# A nanobody on the helical face of a tetratricopeptide repeat protein

The surface covered by this nanobody was a mostly helical face of a tetratricopeptide repeat protein from Porphyromonas, where aromatic and aliphatic side chains lay among polar and charged ones. All structures and outcomes here were computed rather than measured, and real binding may differ.

Target sequence: KRALEADPNHANTLGNYAVFLNDIRHAYDQAEMYYKQALEADPNHANTLGNYANFLCDIRHDYDQAEMYYKRALEADPNHANTLGNYAV

Starting nanobody: EVQLVESGGGLVQPGGSLTLSCAASGFIPRILGMAWYRQAPGKKRELVAAIDSDDNTEYMDSVKGRFTISRDNAKNSVYLQMNSLRAEDTAVYYCAAFVPNGSFNIYWGQGTLVTVSS

Co-folded model of the target and the binder:
Amino acid sequence: KRALEADPNHANTLGNYAVFLNDIRHAYDQAEMYYKQALEADPNHANTLGNYANFLCDIRHDYDQAEMYYKRALEADPNHANTLGNYAV
Amino acid sequence: EVQLVESGGGLVQPGGSLTLSCAASGFIPRILGMAWYRQAPGKKRELVAAIDSDDNTEYMDSVKGRFTISRDNAKNSVYLQMNSLRAEDTAVYYCAAFVPNGSFNIYWGQGTLVTVSS
């Protein structure tokens, strides 16, 4: 029941804070925590899926998981070019 | 809403210099950090340089010593001085601002193209 109640504004806030922690503060473990919390709040939040995929690729070098999250981002919004973050695979 | 406007891009020869500018306009709340990103065709976006509200700076390795990020708090502007440009620096450059306005927002400019070609 709770999984059916996505909160896009909470997910957007958590996801954006994760990007700030990653890109400005270089606090990677905290950034991952907030990426995951954003996706718990909205599992289909396309921007966060794409940004978490970038984190997995660039910071964790987990390319298999990154590809999974890129695919989910495109499934969530096939016409969404994440602002500056995603490239077509 | 914060609007970011980039300027200063263009065509330049290798070894040349450009200064990119990013001015924030509209109602301008507190900004925690600003950054320049770039994206070349067929590649993912990468962080080029960042500056936080305490003037701590960070650069990607390939631009250290060649690029300098700075800001002017009175104008809510950030600048990227690019020297010793190389063909690999060719990309669309984007400015971003990190703003804790009620929620947490990232504002993006529309981008300015930098082409380094002989």

Numbering is sequential along each chain, without an antibody scheme. At the start, the binder's CDR3 loop lay across target T13, N16, Y17, V19, F20 and I24, while CDR1 reached target F20 and CDR2 met target R25 and H26. From the binder's framework, Y37 and L47 touched target D23, and K44 formed a salt bridge with target D58. Each mutant was made from, and compared with, the best design so far, called the reference. All mutations were in the binder.

## 1. F98S and S103Y

In CDR3, F98 rested on target V19, F20 and I24, and S103 on target T13. With F98S and S103Y, predicted binding worsened. The mutant could not be placed reliably on the target. Serine probably left the hydrophobic patch uncovered, although the bulky tyrosine may have contributed.

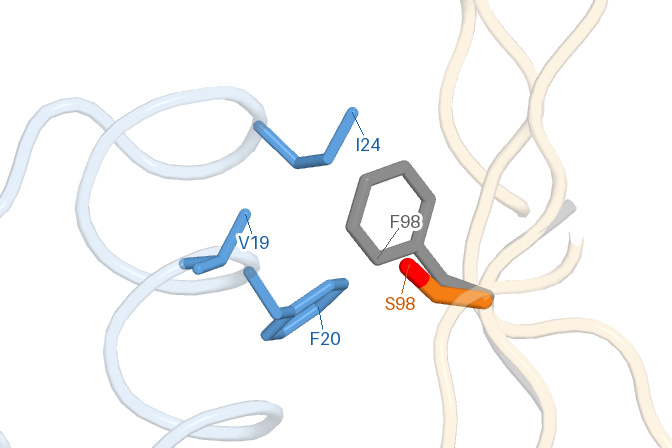
F98S overlaid on the reference pose, with the old side chain gray, the new one orange, and target V19, F20 and I24 blue. Throughout, dashed lines are the polar contacts of just the one model drawn; the discussion ignores those that don't recur across predictions.

## 2. E58H

E58H replaced a CDR2 glutamate that lay against target H26. It improved predicted binding, and the mutant became the reference. The histidine kept that packing and added a hydrogen bond to target H26, a plausible source of the gain, since an imidazole offers both a flat face and hydrogen-bonding nitrogens.

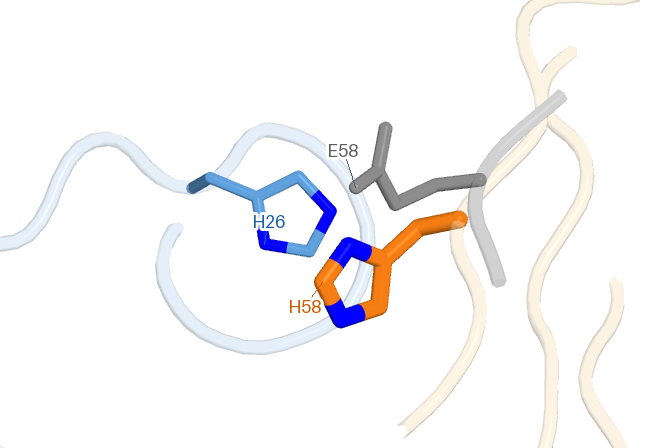
E58H beside target H26.

## 3. L32D and F98I

L32D changed a CDR1 leucine touching target F20, and F98I changed the ring covering target V19, F20 and I24. Modelled binding was far weaker than that of the reference, and no dependable pose emerged. Branched isoleucine may have been a poor substitute for a flat ring, but the two effects could not be separated.

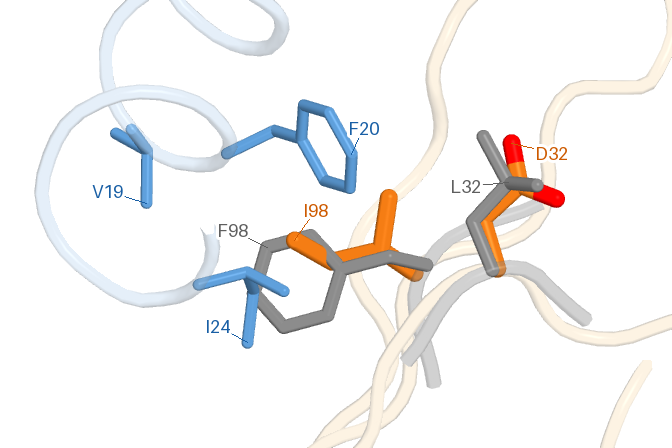
F98I and L32D with target V19, F20 and I24.

## 4. F98D

F98D alone replaced the phenylalanine over target V19, F20 and I24. The calculation suggested much poorer binding and left the binder's position uncertain. Here the loss belonged to one position, probably because a carboxylate gives up the ring's packing and is costly to bury among nonpolar groups.

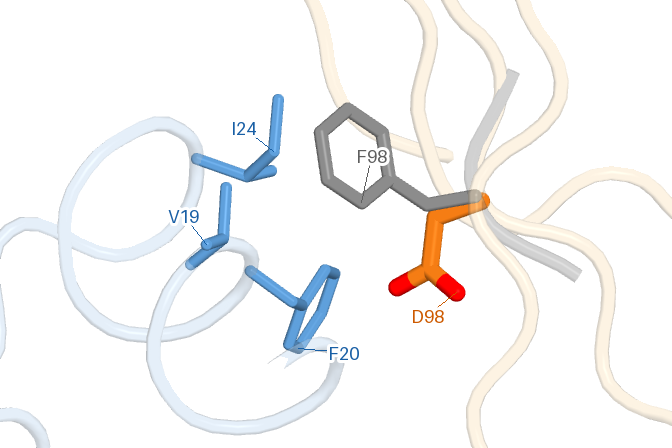
F98D overlaid on the reference pose, near target V19, F20 and I24.

## 5. P29L, L32E and S103D

This mutant combined P29L, at a CDR1 position with no consistent target contact, with L32E and S103D, whose old side chains touched target F20 and T13, respectively. It was predicted to bind more tightly, and all three mutations were carried forward. Binder L29 still had no regular partner, E32 stayed against target F20, and D103 only grazed target T13. These contacts did not explain the gain.

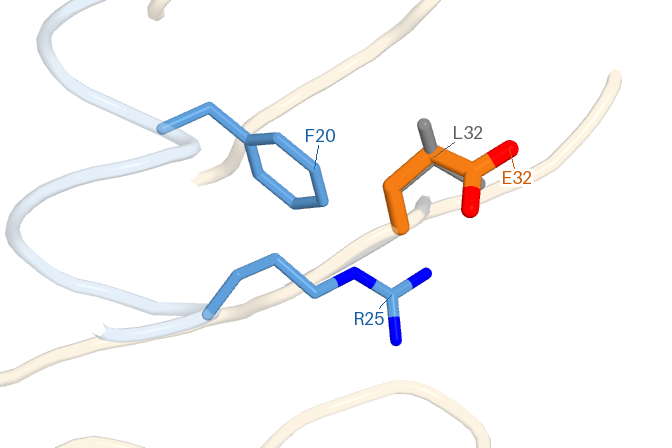
L32E with target F20 and R25.

## 6. E32R and F104S

Binder E32 touched target F20, while F104 in CDR3 lay against target N16, Y17 and F20, with a backbone hydrogen bond to that asparagine. On introducing E32R and F104S, predicted binding fell sharply. R32 still met target F20. S104 kept the hydrogen bond and touched target T13 and Y17, but lost F20. Binder P100 settled against target Y17 and F20, evidently without compensating. The missing ring, the charge reversal or both could have been responsible.

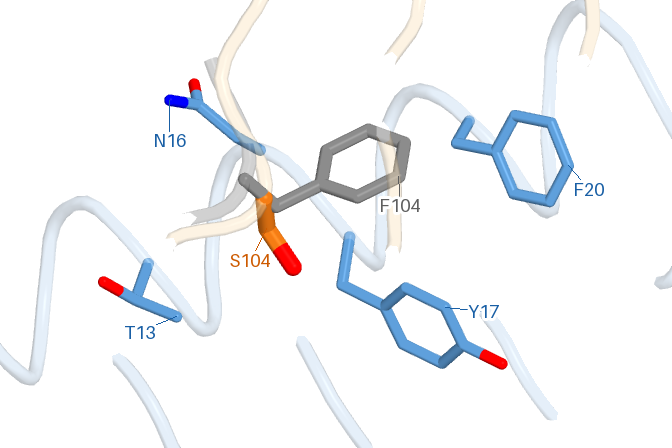
F104S among target T13, N16, Y17 and F20.

## 7. A50G and H58R

In CDR2, A50 brushed target D23 and I24, and H58 leaned on target H26. Together, A50G and H58R impaired modelled binding. G50 retained only a glancing contact with target I24, while R58 lay against target H26 and hydrogen-bonded to the backbone of target I24. That bond may not have repaid the loss of the methyl group or the cost of ordering a long arginine.

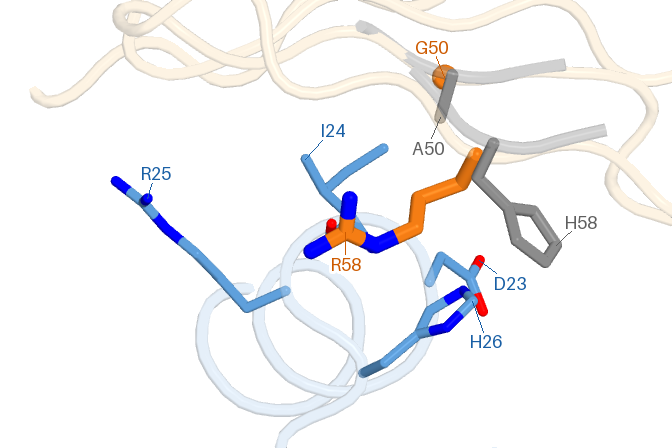
H58R and A50G with target D23, I24, R25 and H26.

## 8. G33L, A50D and F104A

G33L and A50D enlarged two small residues that skimmed target I24, along with target F20 and D23, respectively. F104A removed the ring lying on target N16, Y17 and F20. Expected binding was much weaker than the reference's, with no trustworthy pose. Crowding, an acid near target D23 and lost aromatic packing were all possible causes.

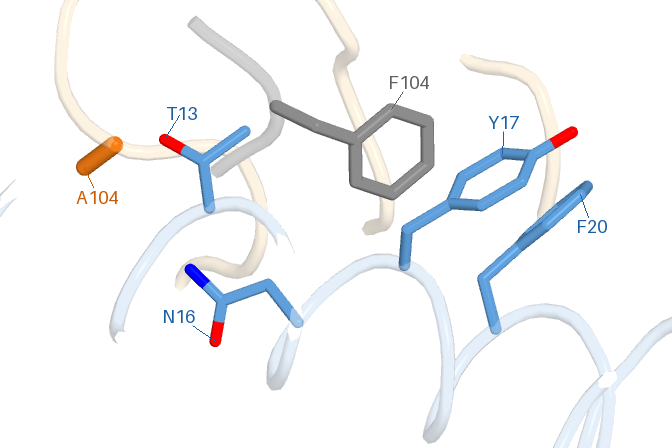
F104A overlaid on the reference pose, near target T13, N16, Y17 and F20.

## 9. E32D and P100K

E32D shortened the acid touching target F20, and P100K replaced a CDR3 proline that had no stable contact. Modelling suggested better binding, so this mutant became the reference. D32 remained on target F20, and K100 found no lasting partner. Elsewhere, binder K44 gained packing against target G85, and binder N105 a hydrogen bond to target N12. A small shift in the loop or the whole binder may have helped, though neither mutation could be credited alone.

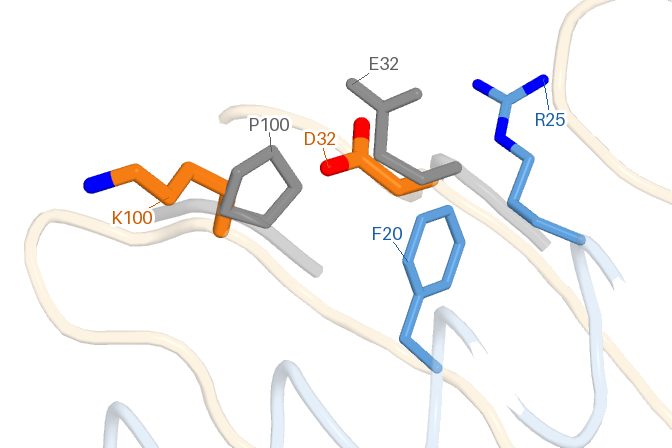
E32D and P100K with target F20 and R25.

## 10. S53T, F98D and I106L

S53T altered a CDR2 residue without a steady partner, F98D the ring on target V19, F20 and I24, and I106L a CDR3 residue against target N16 and V19. The mutant was predicted to bind far less tightly, and its placement was unreliable. F98D had been very damaging alone and probably sufficed here, so little could be said about the other two.

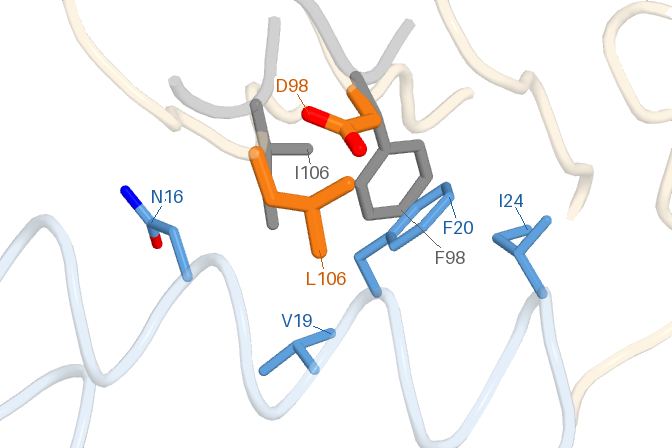
I106L and F98D with target N16, V19, F20 and I24.

## 11. S53T and F104R

S53T, at the same unengaged position, was paired with F104R, which replaced the ring on target N16, Y17 and F20. Computed binding declined. T53 stayed unengaged, while R104 kept the backbone hydrogen bond to target N16 and touched target T13 and Y17, but not F20. The binder's contacts with target G85 and N12 also disappeared. Lost aromatic packing seemed the likeliest cause.

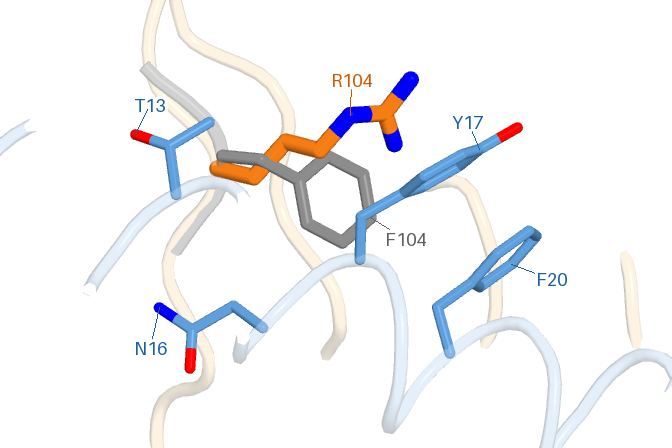
F104R among target T13, N16, Y17 and F20.

## 12. D32N and F104M

D32N neutralized the acid beside target F20, and F104M exchanged the ring on target N16, Y17 and F20 for a flexible chain. The pair severely impaired predicted binding. Both new residues kept the old contacts, and binder D103 settled against target T13, but the contacts with target G85 and N12 were lost. Touching the same residues was apparently insufficient without the charge, the rigid ring or both.

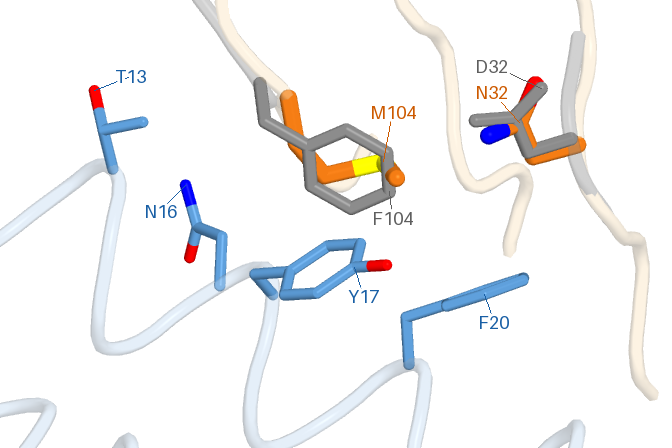
F104M and D32N with target T13, N16, Y17 and F20.

## 13. H58Q and F98I

Binder H58 packed against and hydrogen-bonded to target H26, while F98 covered target V19, F20 and I24. With H58Q and F98I, modelled binding was far weaker than the reference's, and no convincing pose was found. Both mutants containing F98I had now fared badly, suggesting that hydrophobicity alone was not enough there, although neither isolated that mutation.

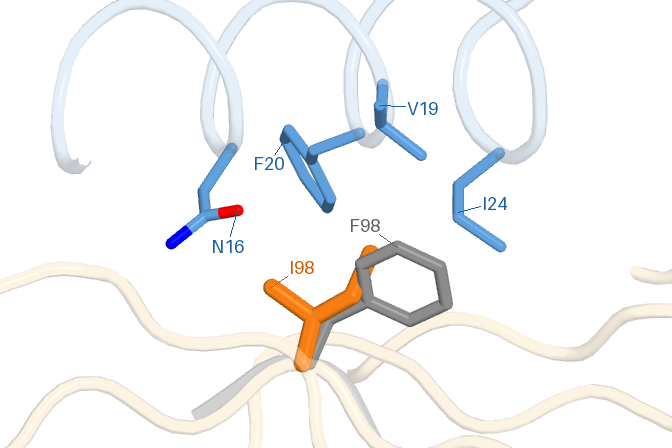
F98I with target N16, V19, F20 and I24.

## 14. D32L

D32L restored the starting leucine in place of the aspartate against target F20. The prediction pointed to much poorer binding. Leucine still touched that ring, so the contacts alone did not account for the drop. The acid may have been favored by longer-range attraction to target R25, though no salt bridge between them appeared. That would fit the earlier gain with glutamate and the losses with arginine and asparagine, with F98I presumably masking any benefit in mutant 3.

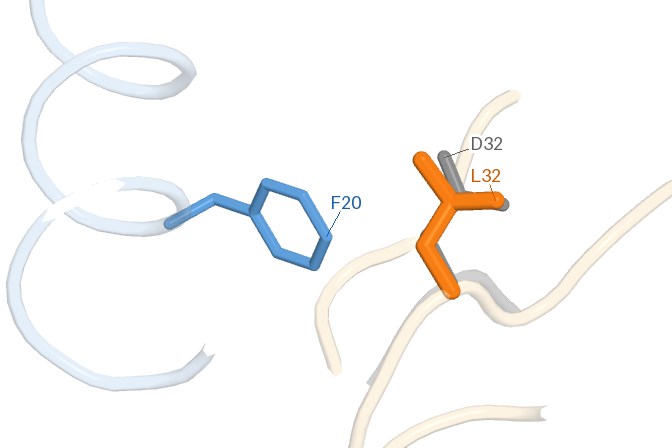
D32L beside target F20.

## 15. D32E, G33A and A50G

D32E lengthened the acid on target F20, G33A added a methyl where glycine grazed target F20 and I24, and A50G removed one that now rested on target I24. The mutant was expected to bind about as tightly as the reference, which was retained. E32 stayed on target F20, A33 packed against target F20 and I24, and G50 only brushed the latter. Binder F104 gained a backbone hydrogen bond to target T13. Packing gained at one position may have offset packing lost at another.

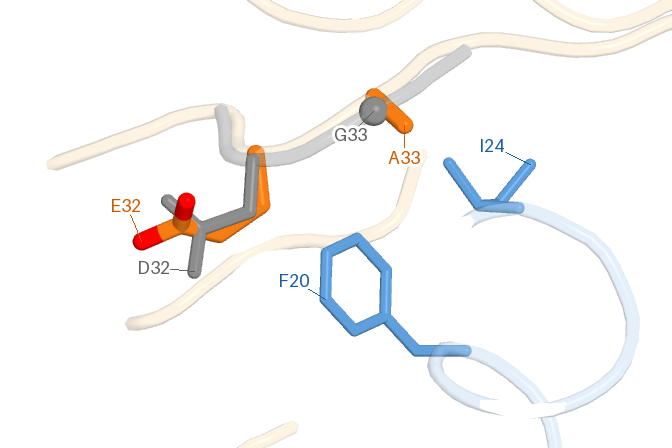
G33A and D32E with target F20 and I24.

## 16. A35K and H58Q

Binder A35 lightly touched target I24, and H58 held target H26 through packing and a hydrogen bond. After A35K and H58Q, predicted binding dropped steeply, and the complex had no well-defined arrangement. A long, charged lysine may have fitted poorly beside the hydrophobic patch, and losing the histidine may have added to the cost.

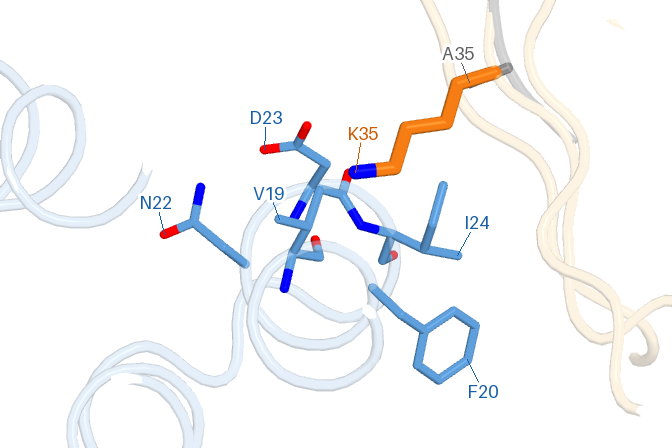
A35K overlaid on the reference pose, near target V19, F20, N22, D23 and I24.

## 17. G33D, S53R and D54P

Binder G33 skimmed target F20 and I24, S53 had no regular partner, and D54 just reached target R25. Combining G33D, S53R and D54P greatly impaired computed binding. D33 touched target F20 and formed a salt bridge with target R25, while R53 and P54 made no consistent contact. Binder D32 lost target F20, K44 lost target G85, and L47 moved from target D23 to I24. The salt bridge may have come at the price of a shifted interface, and proline may have strained CDR2.

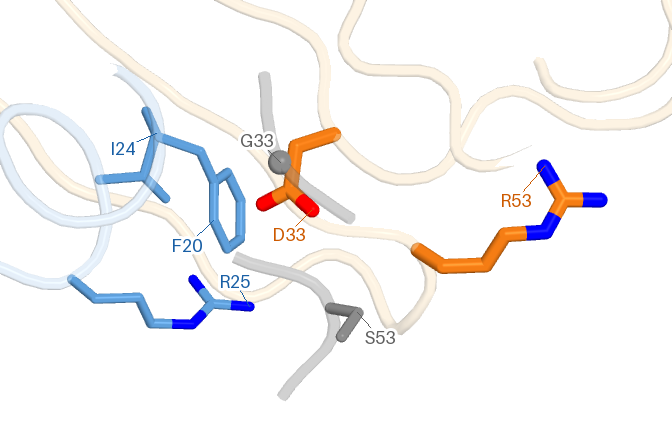
G33D and S53R with target F20, I24 and R25.

## The best design and what the target favored

The best design was mutant 9, carrying P29L, L32D, E58H, P100K and S103D relative to the start. Its predicted binding was far better than the starting nanobody's, although confidence in the modelled interface was only moderate.

Final nanobody: EVQLVESGGGLVQPGGSLTLSCAASGFILRIDGMAWYRQAPGKKRELVAAIDSDDNTHYMDSVKGRFTISRDNAKNSVYLQMNSLRAEDTAVYYCAAFVKNGDFNIYWGQGTLVTVSS

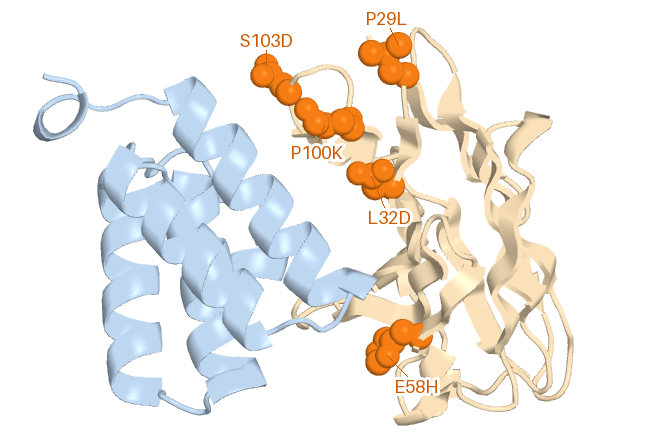
The whole final complex, with the target pale blue, the binder pale orange and side chains that differ from the start as orange spheres.

The predictions favored two phenylalanines in CDR3, F98 over target V19, F20 and I24, and F104 against target N16, Y17 and F20. Every mutant lacking either fared worse, although only F98 was replaced alone. Single mutations also supported aspartate over leucine at binder position 32, despite its aromatic neighbor, and histidine over glutamate at binder position 58, facing target H26.

Around these, binder Y37 and L47 met target D23, K44 paired with target D58, D52 with target R25, N105 with target N12, and I106 lay on target N16 and V19. None of their contributions was tested separately.

The models favored keeping binder positions 33, 35 and 50 small, since mutants with large or charged residues there all did badly, albeit alongside other changes. The changes to avoid, on these predictions, were removing either ring, giving up the acid at binder position 32, and crowding target I24, even when a new salt bridge was on offer.